# A minibinder against a Bacillota transcriptional repressor

A phenylalanine in a loop was the most distinctive residue of this site on the target, a transcriptional repressor from Bacillota. Several binder residues gathered around its ring and backbone, and beside it ran a target helix that mixed leucines with charged side chains.

Target sequence: MKKLNNWEKETLNLIENVIDKNGYKATSQRREILYIFIKHNQKHLSAEEVYEYVKQEGIGLATVYRNIKIFVDLDILKEIRVDDTNYYELKMYGKKPLHIHFQCENCGCIEDILDQDIILEYLRINRLIEDKQSCEIFDMDIMFHGLCKDCIKE

Starting minibinder, 92 residues: GLSPEEREEFAAFLEEVRARAFREAPSLRSENSDMSPEQEEFYREIFEEARAKGFSEQQAFIALNEVYGLFPDVRTSSLAAVLERIEEEEAQ

Here is the predicted structure of the unmutated complex.
């Protein structure tokens, strides 16, 4: 039996409400996939990684892809493209939309940069872009590519 | 760095922040691309609570960052203005 803390229970209930209001049925397969993202809310997960969690429930990779697409379309998940692979994380529920991703080109690790000063500088750049391009910015996806501290030593 | 106890205490606080934000976010909608006074007050309450519990300014910022995704129609520049005002008030 799955054990959910209060936040996880409330998150699941609210997401299922969003899904229902948008004309989708809260199926057991959809709930199982959603549960993985809720339990791993601090991770960036590929569809294949989600599949590894749910394949024991008889859920196929194609079903995982279809549900992830629905969750992205509904702003439940944020899609992050790294090279040839898409990664996903909870968007709607306290994810860190104001963070910068770093990927090591050697080991492939993905790290978040959450330093307040760094984030505020990028938000100021967004303001400048809005002024110069006469646009409105609601989100940013920043990915740096380089070598992590461990791979620099190689 | 933080001790193991301090890390656990902050993690528990973040869970409470996410839960509170989740309960209140549907009622804090903005009708335009700017952060509403109600959304700004929500941010201030979280920040002040974090600081009152003895968490650092960086930790309080992380707590605010945990909930930004709940206001998807708010421009990042409007969020920046709110964060800058909070930072300015902290310095006084």
């Amino acid at each position: 039996m799955k054990k959910l803390n209060n936040w996880e229970k409330e998150t699941l209930n609210l997401i299922e409400n969003v899904i229902d209001k948008n004309g989708y049925k809260a199926t057991s397969q959809r709930r199982e996939i959603l549960y993985i993202f809720i339990k791993h809310n601090q991770k960036h997960l590929s569809a294949e990684e989600v599949y590894e969690y749910v394949k024991q429930e008889g859920i196929g990779l194609a079903t995982v892809y279809r549900n992830i697409k629905i969750f992205v379309d509904l702003d439940i998940l944020k899609e992050i493209r790294v090279d040839d692979t898409n990664y996903y994380e909870l968007k709607m529920y306290g994810k860190k939309p104001l963070h910068i991703h770093f990927q090591c080109e050697n080991c492939g690790c993905i790290e978040d940069i959450l330093d307040q000063d760094i984030i505020l500088e990028y938000l100021r750049i967004n303001r400048l872009i809005e002024d110069k391009q006469s646009c409105e910015i609601f989100d940013m996806d920043i990915m740096f590519h380089g070598l992590c501290k461990d791979c620099i030593k190689e | 760095g933080l001790s193991p106890e301090e890390r656990e205490e902050f993690a528990a606080f973040l869970e409470e922040v996410r839960a509170r934000a989740f309960r209140e976010a549907p009622s804090l909608r903005s009708e335009n691309s700017d952060m509403s006074p109600e959304q700004e007050e929500f941010y201030r309450e979280i920040f002040e609570e974090a600081r009152a519990k003895g968490f650092s300014e960086q930790q309080a910022f992380i707590a605010l960052n945990e909930v930004y995704g709940l206001f998807p129609d708010v421009r990042t520049s409007s969020l920046a203005a709110v964060l800058e005002r909070i930072e300015e008030e902290e310095a006084q």

That phenylalanine was Phe138. Binder helix 4 lay along the neighbouring target helix, from Leu120 to Glu130, while helix 3 met target Leu98 and the stretch around Gln116. All structures and outcomes here came from computation, and none from measurement. Each design was compared with the parent sequence, meaning the best one up to that point.

## The loop before helix 4 and nearby polar residues

Once the binder swap Asp73Glu was made, the predicted interaction with the target was strengthened. This loop residue only grazed target Phe138, before and after. Glutamate keeps the charge and adds a methylene of reach, but the contacts did not explain the gain. Glu73 entered the parent sequence.

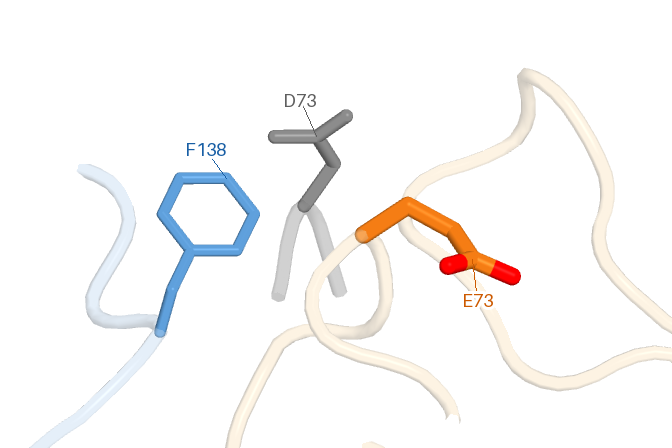
Asp73Glu beside target Phe138, with the old side chain in gray, the new one in orange and the target's residues in blue. In every panel, a dashed line is a polar contact in that particular model; the text follows the consensus of the predictions, so the two can differ.

For Glu57Thr, the computed result was far weaker binding. Glu57, in helix 3, had made just glancing contact with target Gln116, and the variant could not be placed reliably on the target. Threonine is short, β-branched and less comfortable in a helix, so lost reach or a disturbed helix may have been responsible. The parent sequence kept Glu57.

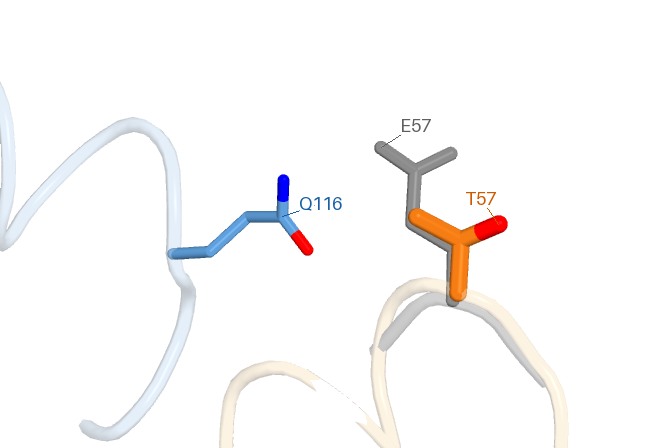
Glu57Thr near target Gln116, with the variant laid onto the earlier design's pose.

The predicted interaction between the target and the Arg75His/Glu84Gln variant suffered badly. In the parent sequence, loop residue Arg75 formed a salt bridge with target Glu130 and rested against Glu136 and Phe138, while Glu84 in helix 4 paired with target Arg124 and Arg127. The variant had no dependable binding geometry. Removing complementary charge at both places was a plausible cause, though neither swap could be blamed individually, and both were dropped.

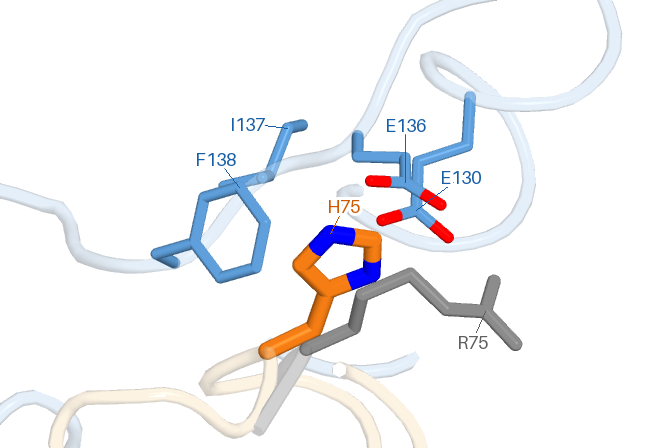
Arg75His laid onto the earlier design's pose, with target Glu130, Glu136, Ile137 and Phe138.

## The contact faces of helices 3 and 4

What Ala80Leu did, basically, was boost predicted binding. Alanine in helix 4 had reached target Leu123, and leucine extended that contact to Arg124 and Arg127. Arginine has an aliphatic stem, so the larger side chain probably covered nonpolar surface that alanine left open. Elsewhere, binder Asn65 met target Lys96, while binder Phe22, Ser33 and Phe61 lost their respective contacts with Tyr93, Glu136 and Ile119. Leu80 was carried forward.

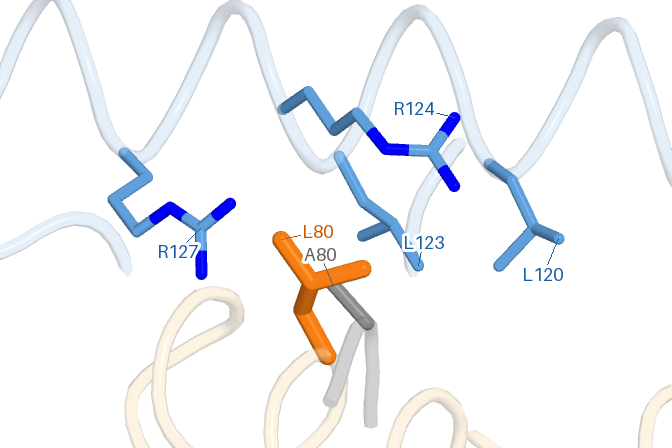
Ala80Leu among target Leu120, Leu123, Arg124 and Arg127.

Once Asn65Leu was made, the modelled interaction grew stronger. The helix 3 asparagine had leaned on target Lys96, whereas leucine lightly brushed Pro97, Leu98 and Ile119. A hydrocarbon may have suited these nonpolar neighbours better than an amide, but the benefit could also have been indirect. Binder Ser33 regained its hydrogen bond to target Glu136, Phe61 returned to target Ile119, and Glu57 hydrogen-bonded to target Gln116. Leu65 joined the parent sequence.

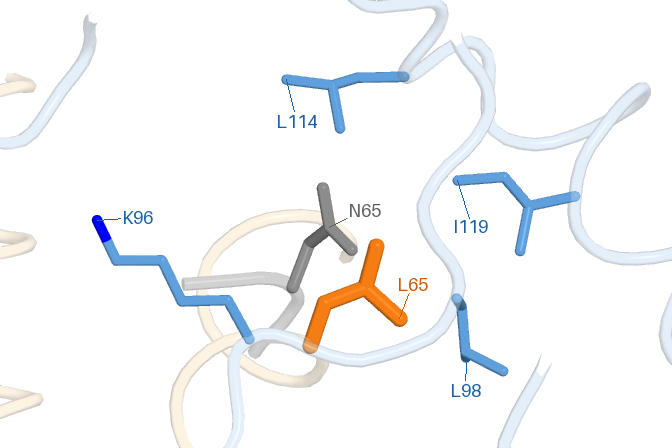
Asn65Leu with target Lys96, Leu98, Leu114 and Ile119.

Computed binding for Leu70Phe was essentially unaltered. Leu70, in helix 3, sat against target Tyr93, and the phenylalanine kept that contact while also reaching Gly94. There seemed to be room for a ring but little reward for it, so leucine stayed.

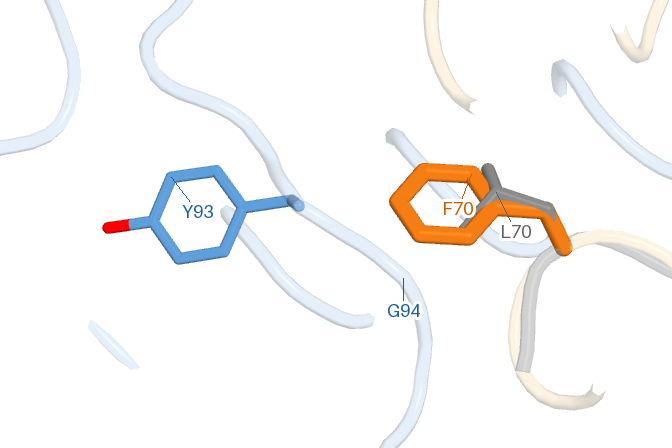
Leu70Phe by target Tyr93 and Gly94, with the old binder laid onto the new pose.

The modelled interaction between the target and the Glu73Trp/Leu80Met variant suffered. Trp73 settled onto target Phe138, which glutamate had merely skimmed, and Met80 met the same target residues as leucine. Binder Leu79 picked up target Leu123, but Glu57 lost its hydrogen bond to target Gln116 and Glu84 its salt bridge to target Arg127. Flexible methionine may have fitted less snugly than leucine, although this design alone could not separate the swaps. Neither was kept.

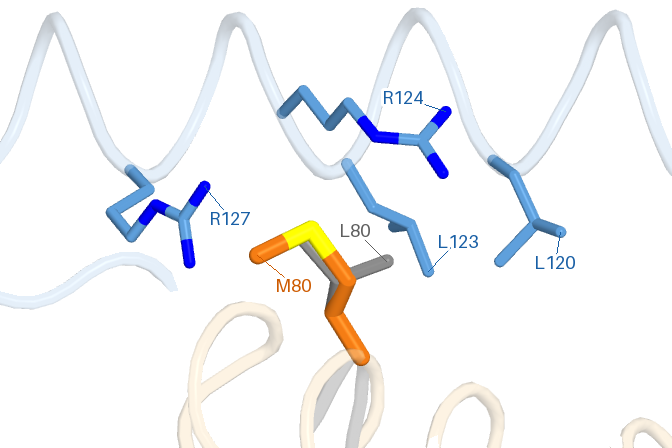
Leu80Met with target Leu120, Leu123, Arg124 and Arg127, the old binder laid onto the new pose.

## Binder loops facing Glu136 and Phe138

What Arg75Gly did was reduce predicted binding. Glycine gave up the salt bridge to target Glu130 and the packing against Glu136 and Phe138, leaving faint contact with Ile137 and Phe138. Nearby, binder Ser77 slipped off target Arg127. Arginine apparently supplied both positive charge and length, a combination that neither glycine nor the earlier histidine offered. Arg75 was retained.

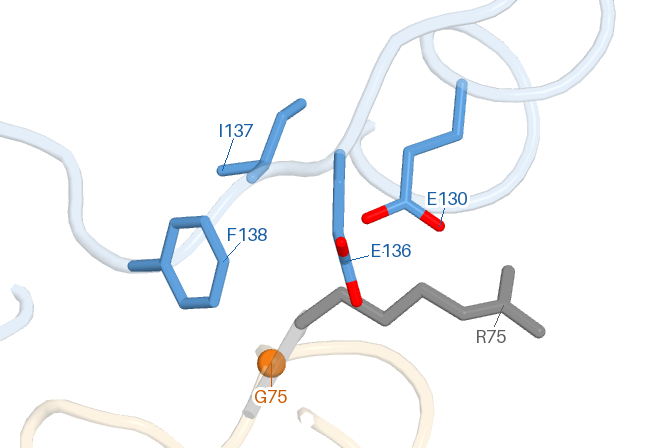
Arg75Gly facing target Glu130, Glu136, Ile137 and Phe138.

With Ser33Thr in place, the predicted interaction was preserved much as in the parent sequence. Either loop residue hydrogen-bonded to target Glu136 and lay against Phe138, and threonine added some packing on Glu136. The shared hydroxyl probably made them interchangeable, and serine remained.

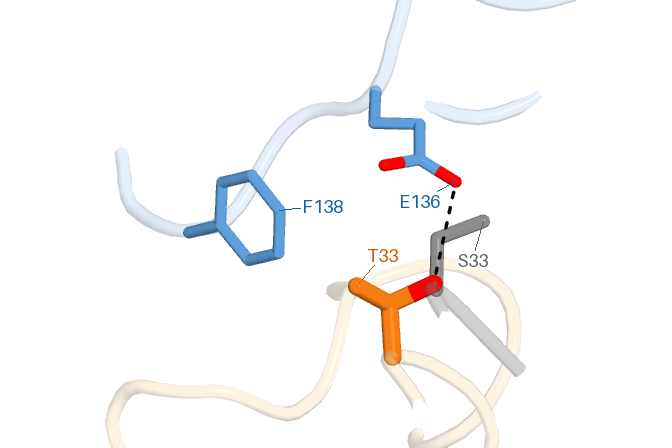
Ser33Thr next to target Glu136 and Phe138.

## Helix 1 and the side chains along the target helix

For Glu15Lys, computed binding was about the same. Glu15 in helix 1 had no lasting partner on the target, whereas lysine reached Trp7. Binder Phe22 also met target Met92 and Glu66 formed a salt bridge with target Lys96, while Glu57 lost its hydrogen bond to Gln116. These changes brought no net advantage, and the swap was left behind.

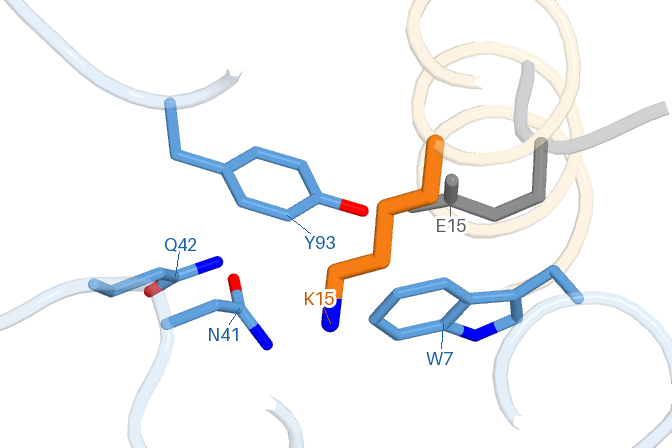
Glu15Lys with target Trp7, Asn41, Gln42 and Tyr93.

The predicted interaction between the target and the Leu80Tyr variant suffered severely. Tyrosine still contacted target Leu123, Arg124 and Arg127, but binder Glu84 lost its salt bridge to Arg124, and Glu57 its hydrogen bond to Gln116. The bulky, rigid ring may have crowded the space between the helices. With alanine apparently too small and methionine in doubt, the position seemed to favor a medium-sized, branched aliphatic residue. Leu80 stayed.

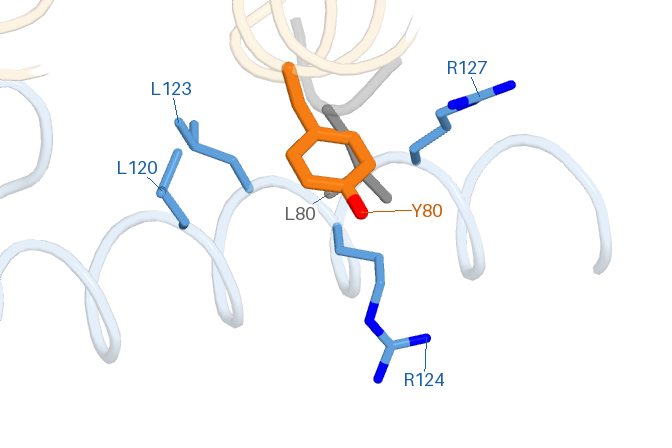
Leu80Tyr among target Leu120, Leu123, Arg124 and Arg127.

What Glu57Gln/Glu87Leu did, basically, was boost modelled binding. Gln57 kept the hydrogen bond to target Gln116 and now packed against it too, preserving the length that threonine had lacked. In helix 4, Glu87 had sat close to the like charge of target Asp117, whereas Leu87 made light contact with Gln116 and Leu120. Relief of that repulsion, a better fit at Gln116, or both could have accounted for the gain, which came despite binder Glu84 losing its salt bridge to target Arg127. Both swaps passed into the parent sequence.

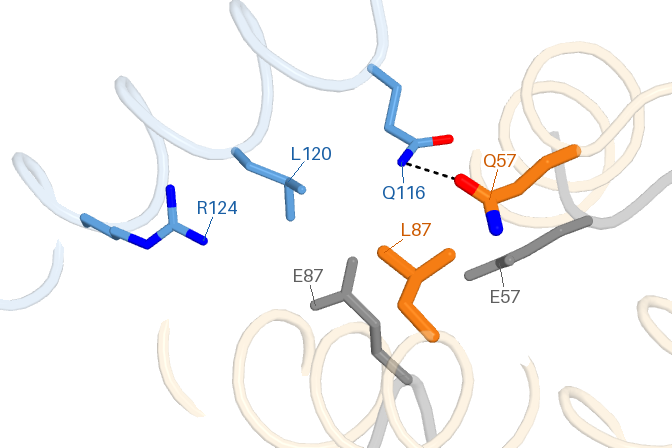
Glu57Gln/Glu87Leu with target Gln116, Leu120 and Arg124.

Once Leu14Gly was made, the expected interaction was roughly preserved. Neither residue at this helix 1 position held a steady contact with the target, which probably explained the indifference. Glycine generally destabilizes helices, so the result was no assurance about the binder's own fold. The parent sequence kept its leucine.

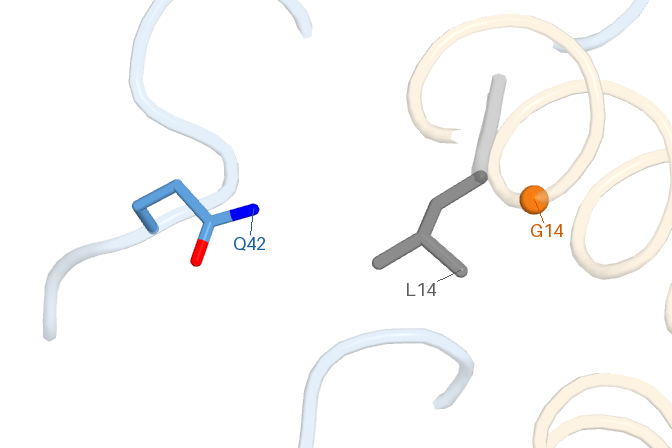
Binder swap Leu14Gly, shown with target Gln42.

## Around target Met92, Leu98 and Phe138

For Tyr68Glu, the computed result was weaker binding. Tyr68 in helix 3 had lain across target Pro97 and Leu98 while hydrogen-bonding to the backbone of Phe138. Glutamate held on to Pro97 but lost the rest, and a new contact between binder Leu65 and target Leu114 did not compensate. Tyrosine probably suited this spot because its ring covered nonpolar surface while its hydroxyl reached a separate target loop. The swap was rejected.

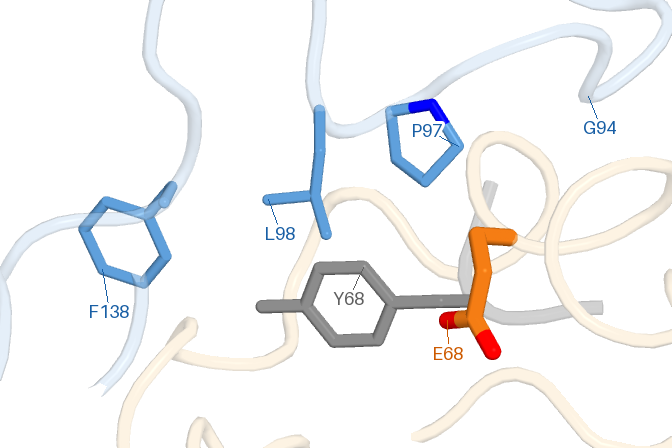
Tyr68Glu with target Gly94, Pro97, Leu98 and Phe138.

The predicted strength of the interaction between the target and the Phe22Thr variant was largely unaffected. Phe22 in helix 1 had rested on target Met92. In the variant the binder shifted, and threonine touched and hydrogen-bonded to target His44. A polar contact may have stood in for a nonpolar one, though the movement made a local explanation uncertain. Phe22 remained.

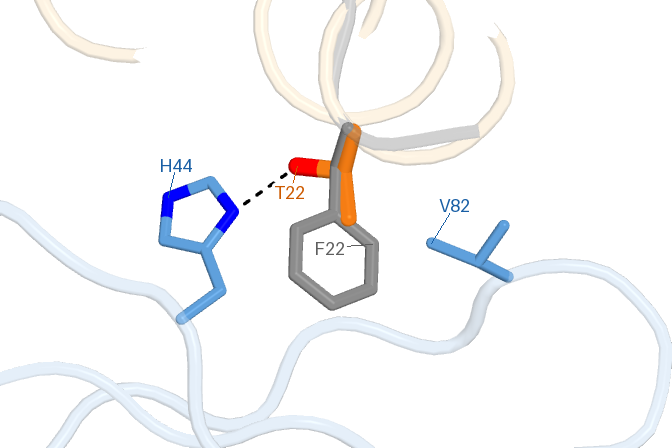
Phe22Thr near target His44 and Val82, with the old binder laid onto the new pose.

What Glu73Trp did on its own was leave predicted binding about as it was. Like glutamate, tryptophan scarcely reached target Phe138, and elsewhere binder Phe22 gained contact with target Ile15. This pointed to methionine as the likelier liability in Glu73Trp/Leu80Met, although the parent sequence had changed in between. Glu73 was kept.

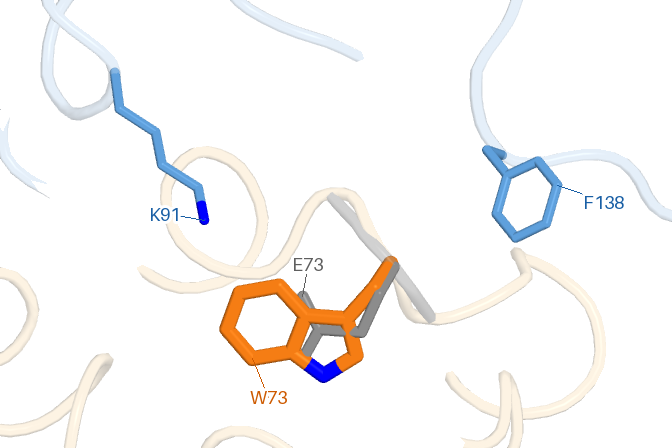
Glu73Trp with target Lys91 and Phe138, the old binder laid onto the new pose.

## The whole interface

The best design carried Glu57Gln/Asn65Leu/Asp73Glu/Ala80Leu/Glu87Leu. It was predicted to bind far better than the starting sequence, and its interface was modelled with confidence.

Final sequence: GLSPEEREEFAAFLEEVRARAFREAPSLRSENSDMSPEQEEFYREIFEEARAKGFSQQQAFIALLEVYGLFPEVRTSSLLAVLERILEEEAQ

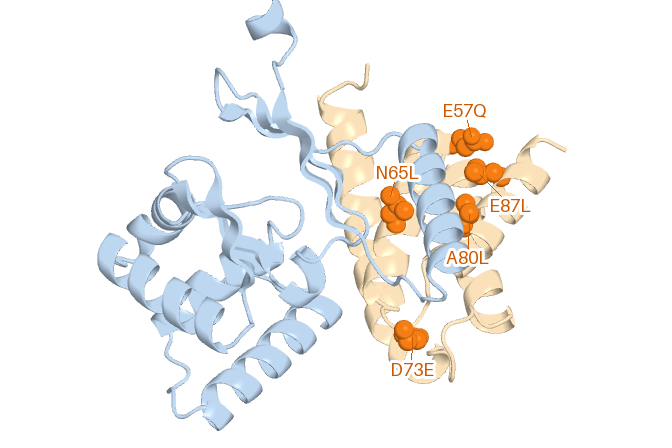
The whole final complex, with the target in pale blue, the binder in pale orange and the side chains that differ from the start as orange spheres.

Around target Phe138, the predictions favored a long, positive arginine at binder position 75 to pair with Glu130, and a tyrosine at 68 to link Pro97 and Leu98 with the Phe138 backbone. Binder Thr76 hydrogen-bonded to target Asn126 and the Ile137 backbone, and Ser77 to Glu130, although neither was varied.

Along the target helix, they favored leucine at 80, with binder Glu84 paired to target Arg124. Toward target Gln116 and the nonpolar patch beside it, they preferred leucine at 65 and, tested together, glutamine at 57 with leucine at 87 in place of an acid near Asp117. Binder Gln58, Phe61, Ile62 and Leu83 completed this surface but were never swapped. Glutamate outperformed aspartate at 73 for no evident reason, and the swaps tried at 14, 15, 22, 33 and 70 mattered little.

The predictions argued against tyrosine and probably methionine at 80, threonine at 57, glutamate at 68, and giving up Arg75, whether alone or along with Glu84. Overall they favored moderately sized aliphatic side chains on the target's nonpolar surfaces, bordered by complementary charges and hydrogen bonds to its exposed backbone.